# Exploring a minibinder against a Mor domain protein

The target is a Mor transcription activator domain-containing protein from Nostocaceae, possibly just one domain of it. Its binding site combines a helical patch bearing charged side chains with strands rich in aromatic ones.

Target sequence: MENSDISEVLPKTLKELNKLIGLDATLSLVERFGGSALYIPKSIKEGHKLSYLAYEHIELLVREFAGTFIYIPLCRAMEKSARNQQIAEKRQSGTIDALAKEFNLSRRYIWHLLKKEKDNNASEVND

The starting 70-residue minibinder: QPPELSPREERYVLRSPSLAIEAYARGTATLDEVAAVRERLEAARNHSPALRRAFEELDRAYREAKRREQ

Predicted starting complex, target first:
Amino acid sequence: MENSDISEVLPKTLKELNKLIGLDATLSLVERFGGSALYIPKSIKEGHKLSYLAYEHIELLVREFAGTFIYIPLCRAMEKSARNQQIAEKRQSGTIDALAKEFNLSRRYIWHLLKKEKDNNASEVND
Amino acid sequence: QPPELSPREERYVLRSPSLAIEAYARGTATLDEVAAVRERLEAARNHSPALRRAFEELDRAYREAKRREQ
Repeated sequence: MENSDISEVLPKTLKELNKLIGLDATLSLVERFGGSALYIPKSIKEGHKLSYLAYEHIELLVREFAGTFIYIPLCRAMEKSARNQQIAEKRQSGTIDALAKEFNLSRRYIWHLLKKEKDNNASEVND
Repeated sequence: QPPELSPREERYVLRSPSLAIEAYARGTATLDEVAAVRERLEAARNHSPALRRAFEELDRAYREAKRREQ
């Protein structure tokens, strides 16, 4: 399966979030809430679904978006990149069958992703 | 005079009613969250005809949802 470079395809909302709270926090929002609308309250308290974010990121989101819903788009490239990285990380502690079940992908496709990720890492190491 | 909405802020405020209505219908948002968006739009509705229409649409949906939950 081919993946686009994440820097080539970012919906406007994700570009704006990236500028506001950075790439890692934006990726976490897509991973957790991709394809759904997210309400930003005036204050985010412990136990809220956004409370996992660093305090400084919470403060920025509230300042910018309080009282609105923001749509966290499915970003095909970003979702695939984050998913594939999770699969590679979890391979160390799980079987192919378990990964296929967890991510709702075929076993053949899991093998394909793991081979592709291993090849990319080998190239990066040689640099 | 209240500060103007930036084009970015207006985009997010304008889109919030349809998102709130759909999230409420799916069970991923509460009526209180819809009410909060309604308040946000009410404060902004005079900035443009589009914001006024968005408020009126959300207000109608909110009132219907509130009746069902009583």

The binder's first helix runs from the target's Glu16 and Glu64 to its Phe69 and Tyr71, while the second lies against the target's Tyr39, Gly67 and Phe69. Each variant is made from the best design so far, called the parent, and compared with it. All structures and binding effects here come from computation, not measurement.

## R40H

Is R40H predicted to make a better binder? No, a worse one. In the binder's second helix, histidine rests against the target's Gly67 just as arginine does, so the contacts leave the loss unexplained.

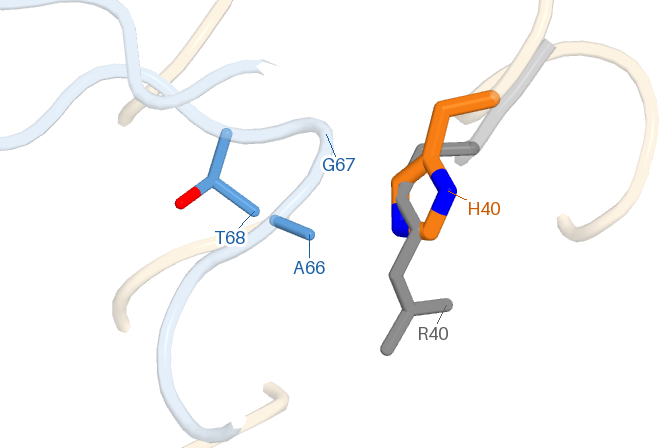
R40H beside target Ala66, Gly67 and Thr68, with the old side chain gray, the new one orange and target residues blue. Here and below, any dashes link polar atoms that lie close in one sampled model; the text goes by what most predictions agree on, which may be fewer bonds.

## R26G

How would R26G change engagement with the target? It strengthens predicted engagement, and this variant becomes the parent. Neither arginine nor glycine at this first-helix position keeps hold of the target, so no direct contact explains the gain.

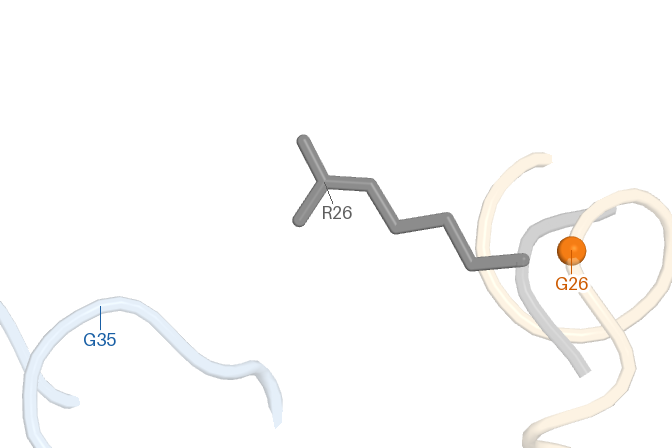
R26G, shown with target Gly35.

## R11D/E33T

Is R11D/E33T bad news for binding? Yes, very bad news in the prediction, with no reliable bound arrangement. In the parent, Arg11 forms a salt bridge with target Glu16, and Glu33 lies against target Tyr39 and Phe69. Aspartate might repel Glu16, but either substitution could be responsible.

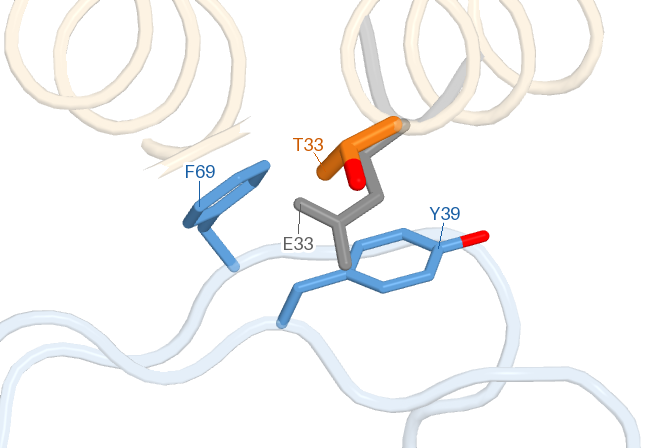
E33T near target Tyr39 and Phe69, with the variant laid onto the parent's pose.

## V37W

Does V37W compromise binding relative to the parent? Yes, predicted binding suffers badly. The binder's Val37 nestles against target Tyr39 and Phe69 from the second helix. With tryptophan, the binder's placement becomes uncertain, probably because the large ring does not fit.

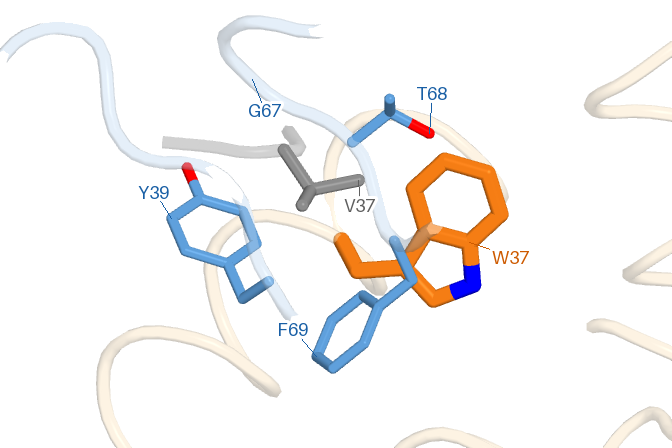
V37W among target Tyr39, Gly67, Thr68 and Phe69.

## R11P/R15V

Is R11P/R15V expected to bind less well than the parent? Yes, far less well, and no convincing complex emerges. The binder gives up Arg11, which pairs with target Glu16, and Arg15, which grazes target Tyr71. Proline may also distort the first helix, though its effect is not isolated.

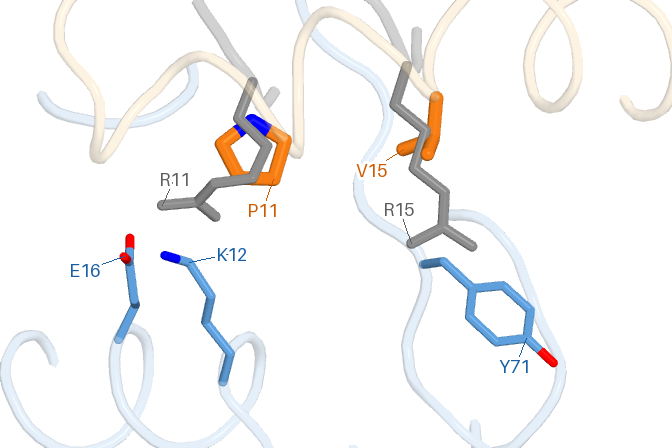
R11P/R15V with target Lys12, Glu16 and Tyr71.

## Y12I/A36I

What's the verdict on Y12I/A36I? Strongly unfavourable, with much weaker predicted binding and no dependable pose. The parent's Tyr12 hydrogen-bonds to target Glu16 and presses against target Phe65 and Ile70. Isoleucine lacks both ring and hydroxyl, and in place of the binder's Ala36 it may also crowd target Tyr39.

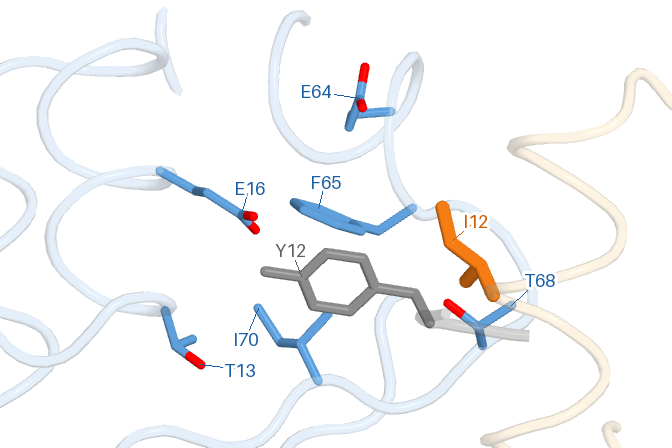
Y12I amid target residues including Glu16, Phe65 and Ile70.

## S16A

Is S16A predicted to be the better binder? No, it is far worse, and its position on the target is unresolved. The binder's Ser16 sits against target Thr68 and hydrogen-bonds to the backbone of target Phe69. Alanine removes only the hydroxyl, suggesting that this bond anchors the first helix to the strand.

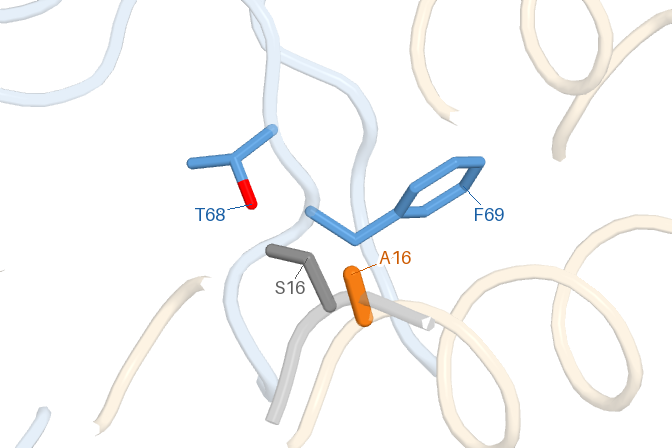
S16A beside target Thr68 and Phe69.

## R15L

How would R15L change engagement? It greatly weakens modelled engagement, leaving no trustworthy complex. The binder's Arg15 only brushes target Tyr71 from the first helix, too little contact to explain so large a loss.

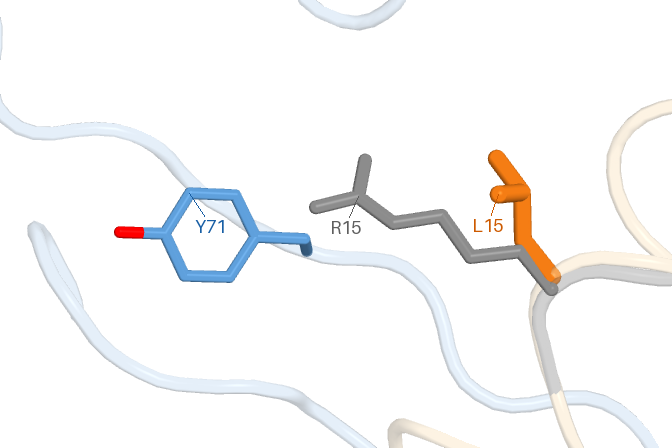
R15L next to target Tyr71.

## E9Q

Is E9Q bad news for the binder? No, it is very good news for predicted binding, and it joins R26G in the parent. Glu9 in the first helix has no lasting contact, whereas Gln9 leans on target Glu64 and hydrogen-bonds to its backbone. The binder's Arg8 also gains packing against Glu64. The neutral amide plausibly helps by supplying a hydrogen-bond donor while removing a negative charge near an acidic residue.

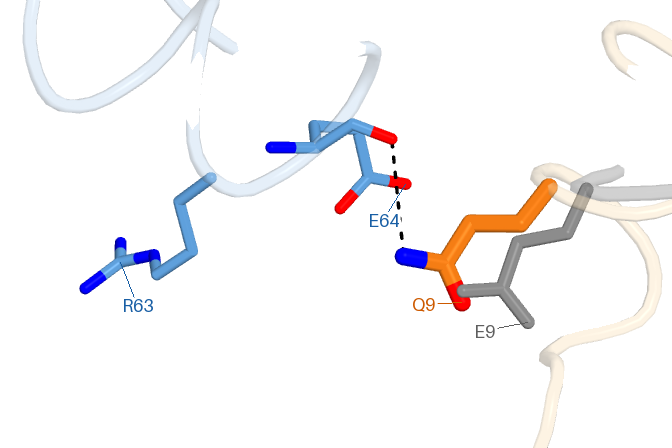
E9Q with target Arg63 and Glu64.

## Q9E/Y12H

Does Q9E/Y12H compromise binding? Yes, severely, according to the prediction. Binder position 9 loses its hold on target Glu64. His12 hydrogen-bonds to Glu64 instead of target Glu16, and lacks tyrosine's packing on target Thr13 and Ile70. The salt bridge from binder Arg11 to Glu16 disappears too.

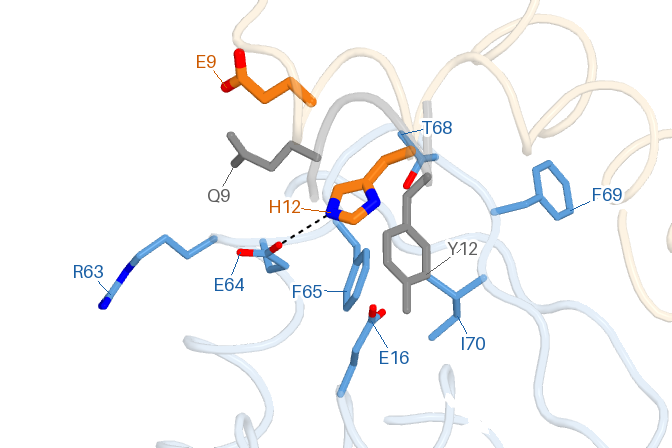
Q9E/Y12H with target residues including Glu16, Glu64, Phe65 and Thr68.

## Y12H

Is Y12H alone expected to bind less well? Yes, far less well. The binder's His12 keeps the hydrogen bond to target Glu16 and still meets Phe65 and Ile70, but no longer packs against Thr13 or Glu16. Binder Gln9 also loses its bond to the target backbone. Tyrosine's longer reach may be what seats this stretch of helix.

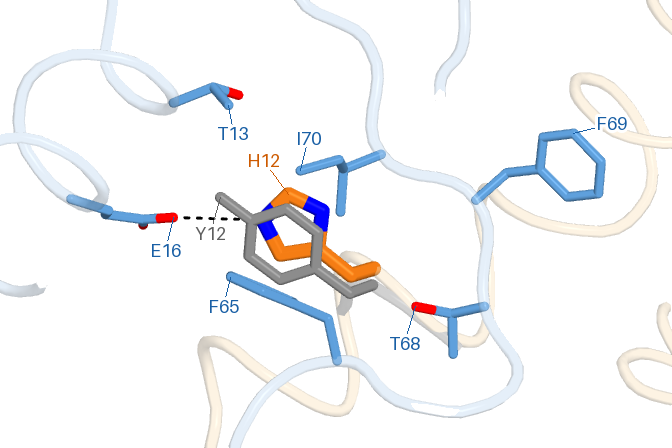
Y12H with target residues including Thr13, Glu16, Phe65 and Ile70.

## R8M/A36G

What's the verdict on R8M/A36G? Favourable: predicted binding improves, and both substitutions enter the parent. In the first helix, Met8 trades arginine's salt bridge with target Glu64 for packing on target Phe65, while still touching Glu16. In the second, Ala36 rests on target Tyr39, whereas Gly36 merely skims Tyr39 and Gly67. This comparison alone cannot divide the credit.

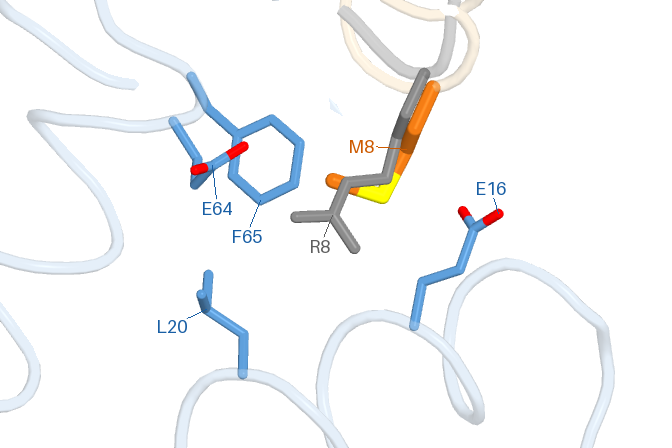
R8M with target Glu16, Leu20, Glu64 and Phe65.

## R15T/A29L

Is R15T/A29L predicted to bind better? No, much worse. The binder's Thr15 loses arginine's light touch on target Tyr71, while Leu29, in the loop between helices, reaches target Tyr39 as well as Phe69. Other contacts appear, but binder Tyr12, Leu19 and Glu33 let go of target Thr13, Tyr71 and Phe69, respectively. Either substitution could drive this rearrangement.

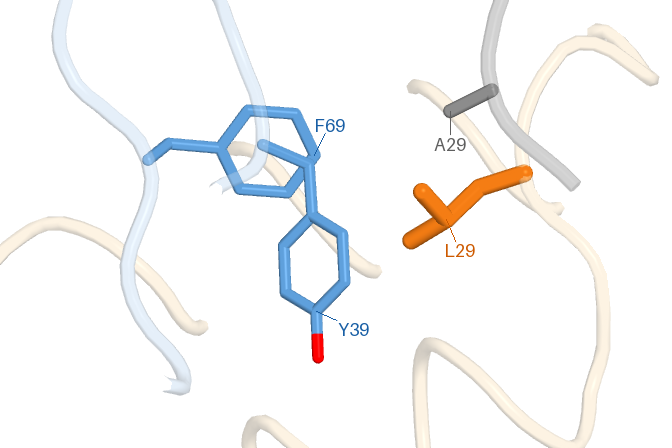
A29L beside target Tyr39 and Phe69.

## E33L

How would E33L change engagement? It sharply weakens computed engagement. Leucine looks suited to target Tyr39 and Phe69, and touches both, as glutamate does. However, binder Ala29 loses target Phe69, and binder Tyr12 and Leu19 lose target Thr13 and Tyr71. The branched side chain may nudge the binder out of position.

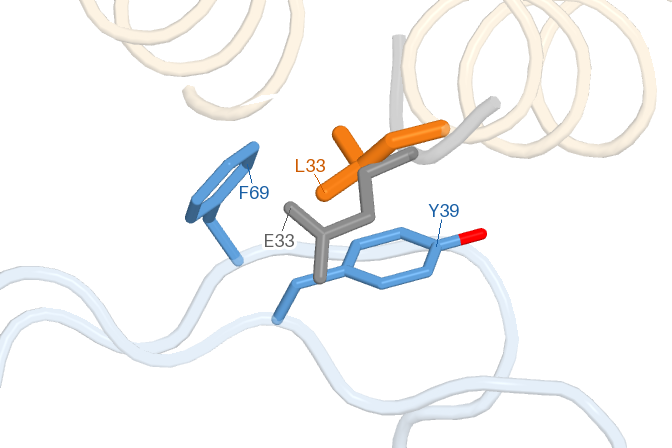
E33L against target Tyr39 and Phe69.

## Y12W/A20S

Is Y12W/A20S bad news? Yes, predicted binding falls. The binder's Trp12 reaches target Tyr71 but lacks tyrosine's hydrogen bond to Glu16, and binder Leu19 loses Tyr71. Ser20 keeps alanine's contact with target Phe69 while bringing a polar group near that ring. Either change might be costly.

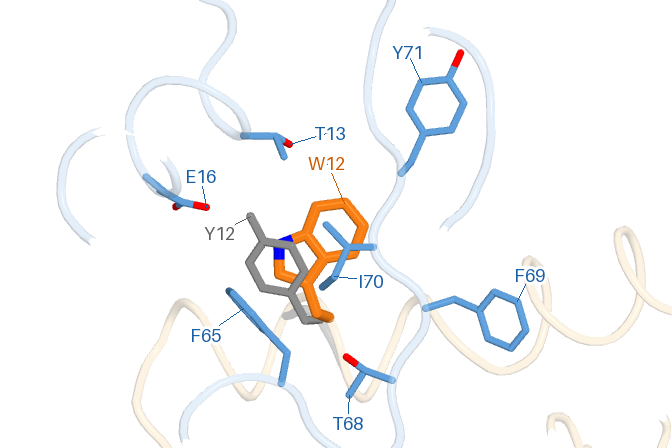
Y12W with target residues including Glu16, Phe65, Ile70 and Tyr71.

## A29V

Does A29V compromise binding? Yes, it is predicted to. Valine in the binder's loop touches target Phe69 as alanine does, but binder Glu33 loses its contact with that ring. Extra bulk here may get in a neighbour's way.

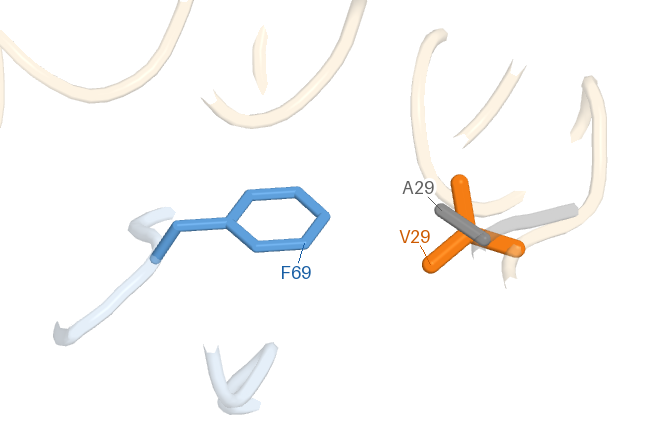
A29V next to target Phe69.

## M8R

Does M8R bind less well than the parent? No, about as well in the prediction, and the parent keeps Met8. Arginine recovers the salt bridge with target Glu64 and gives up Phe65, while binder Tyr12 loses target Thr13. Since this variant retains Gly36, the tie suggests that A36G supplies much of the earlier paired gain.

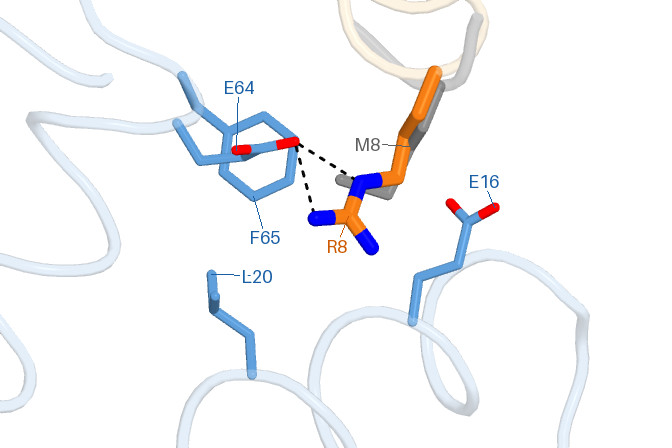
M8R with target Glu16, Leu20, Glu64 and Phe65.

## R11Y/L19Q

What's the verdict on R11Y/L19Q? Unfavourable, with far weaker modelled binding. The binder's Tyr11 lies against target Lys12 but cannot replace arginine's salt bridge to Glu16. Polar Gln19 keeps leucine's contacts with target Ala37 and Phe69 but misses Tyr71. Binder Gln9 also loses its hydrogen bond, and neither substitution can be singled out.

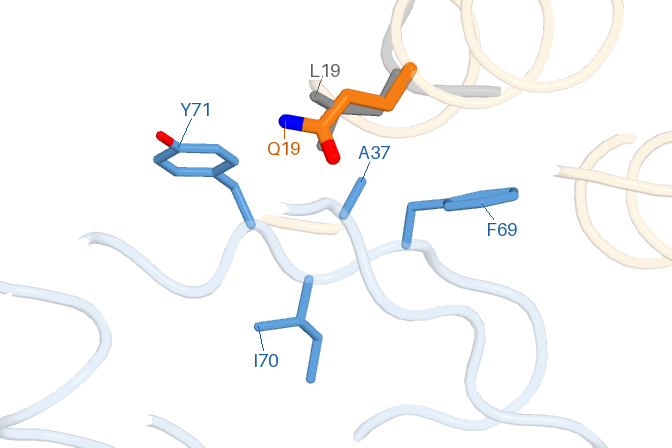
L19Q among target Ala37, Phe69, Ile70 and Tyr71.

## S16D

Is S16D predicted to be the better binder? No, far worse, with no credible docking arrangement. The binder's Ser16 bonds to the backbone of target Phe69, whereas aspartate is larger, charged and normally unable to donate a hydrogen bond. Together with S16A, this points to a need for a small hydroxyl-bearing side chain.

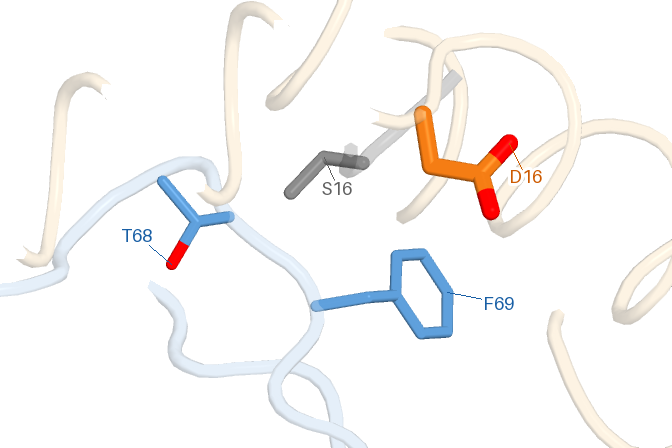
S16D near target Thr68 and Phe69, with the variant laid onto the parent's pose.

## What this target wants

The best design carries R8M/E9Q/R26G/A36G and is predicted to bind far better than the start.

Final sequence: QPPELSPMQERYVLRSPSLAIEAYAGGTATLDEVAGVRERLEAARNHSPALRRAFEELDRAYREAKRREQ

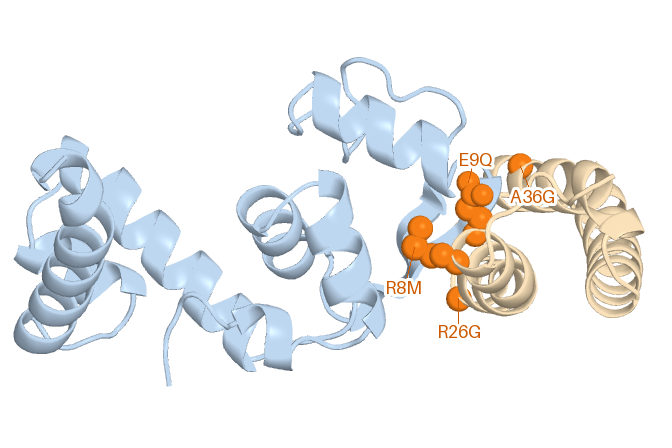
The final complex, with the target pale blue, the binder pale orange and side chains that differ from the start as orange spheres.

On the binder's first helix, the predictions favor well-placed hydrogen bonds: neutral Gln9 to the target's Glu64 backbone, small Ser16 to its Phe69 backbone, and aromatic Tyr12 to its Glu16. Paired substitutions also support, less directly, keeping the binder's positive Arg11 and hydrophobic Leu19. Binder position 8 accepts methionine or arginine, while Arg15 and Gly26 are favored for reasons the contacts do not reveal.

Around the target's Tyr39 and Phe69, the predictions favor compact binder residues, namely Ala29, Val37 and probably Gly36, along with glutamate over leucine at position 33. They argue against adding bulk beside these rings, restoring a negative charge at binder position 9, or sacrificing the hydroxyls of the binder's Tyr12 and Ser16.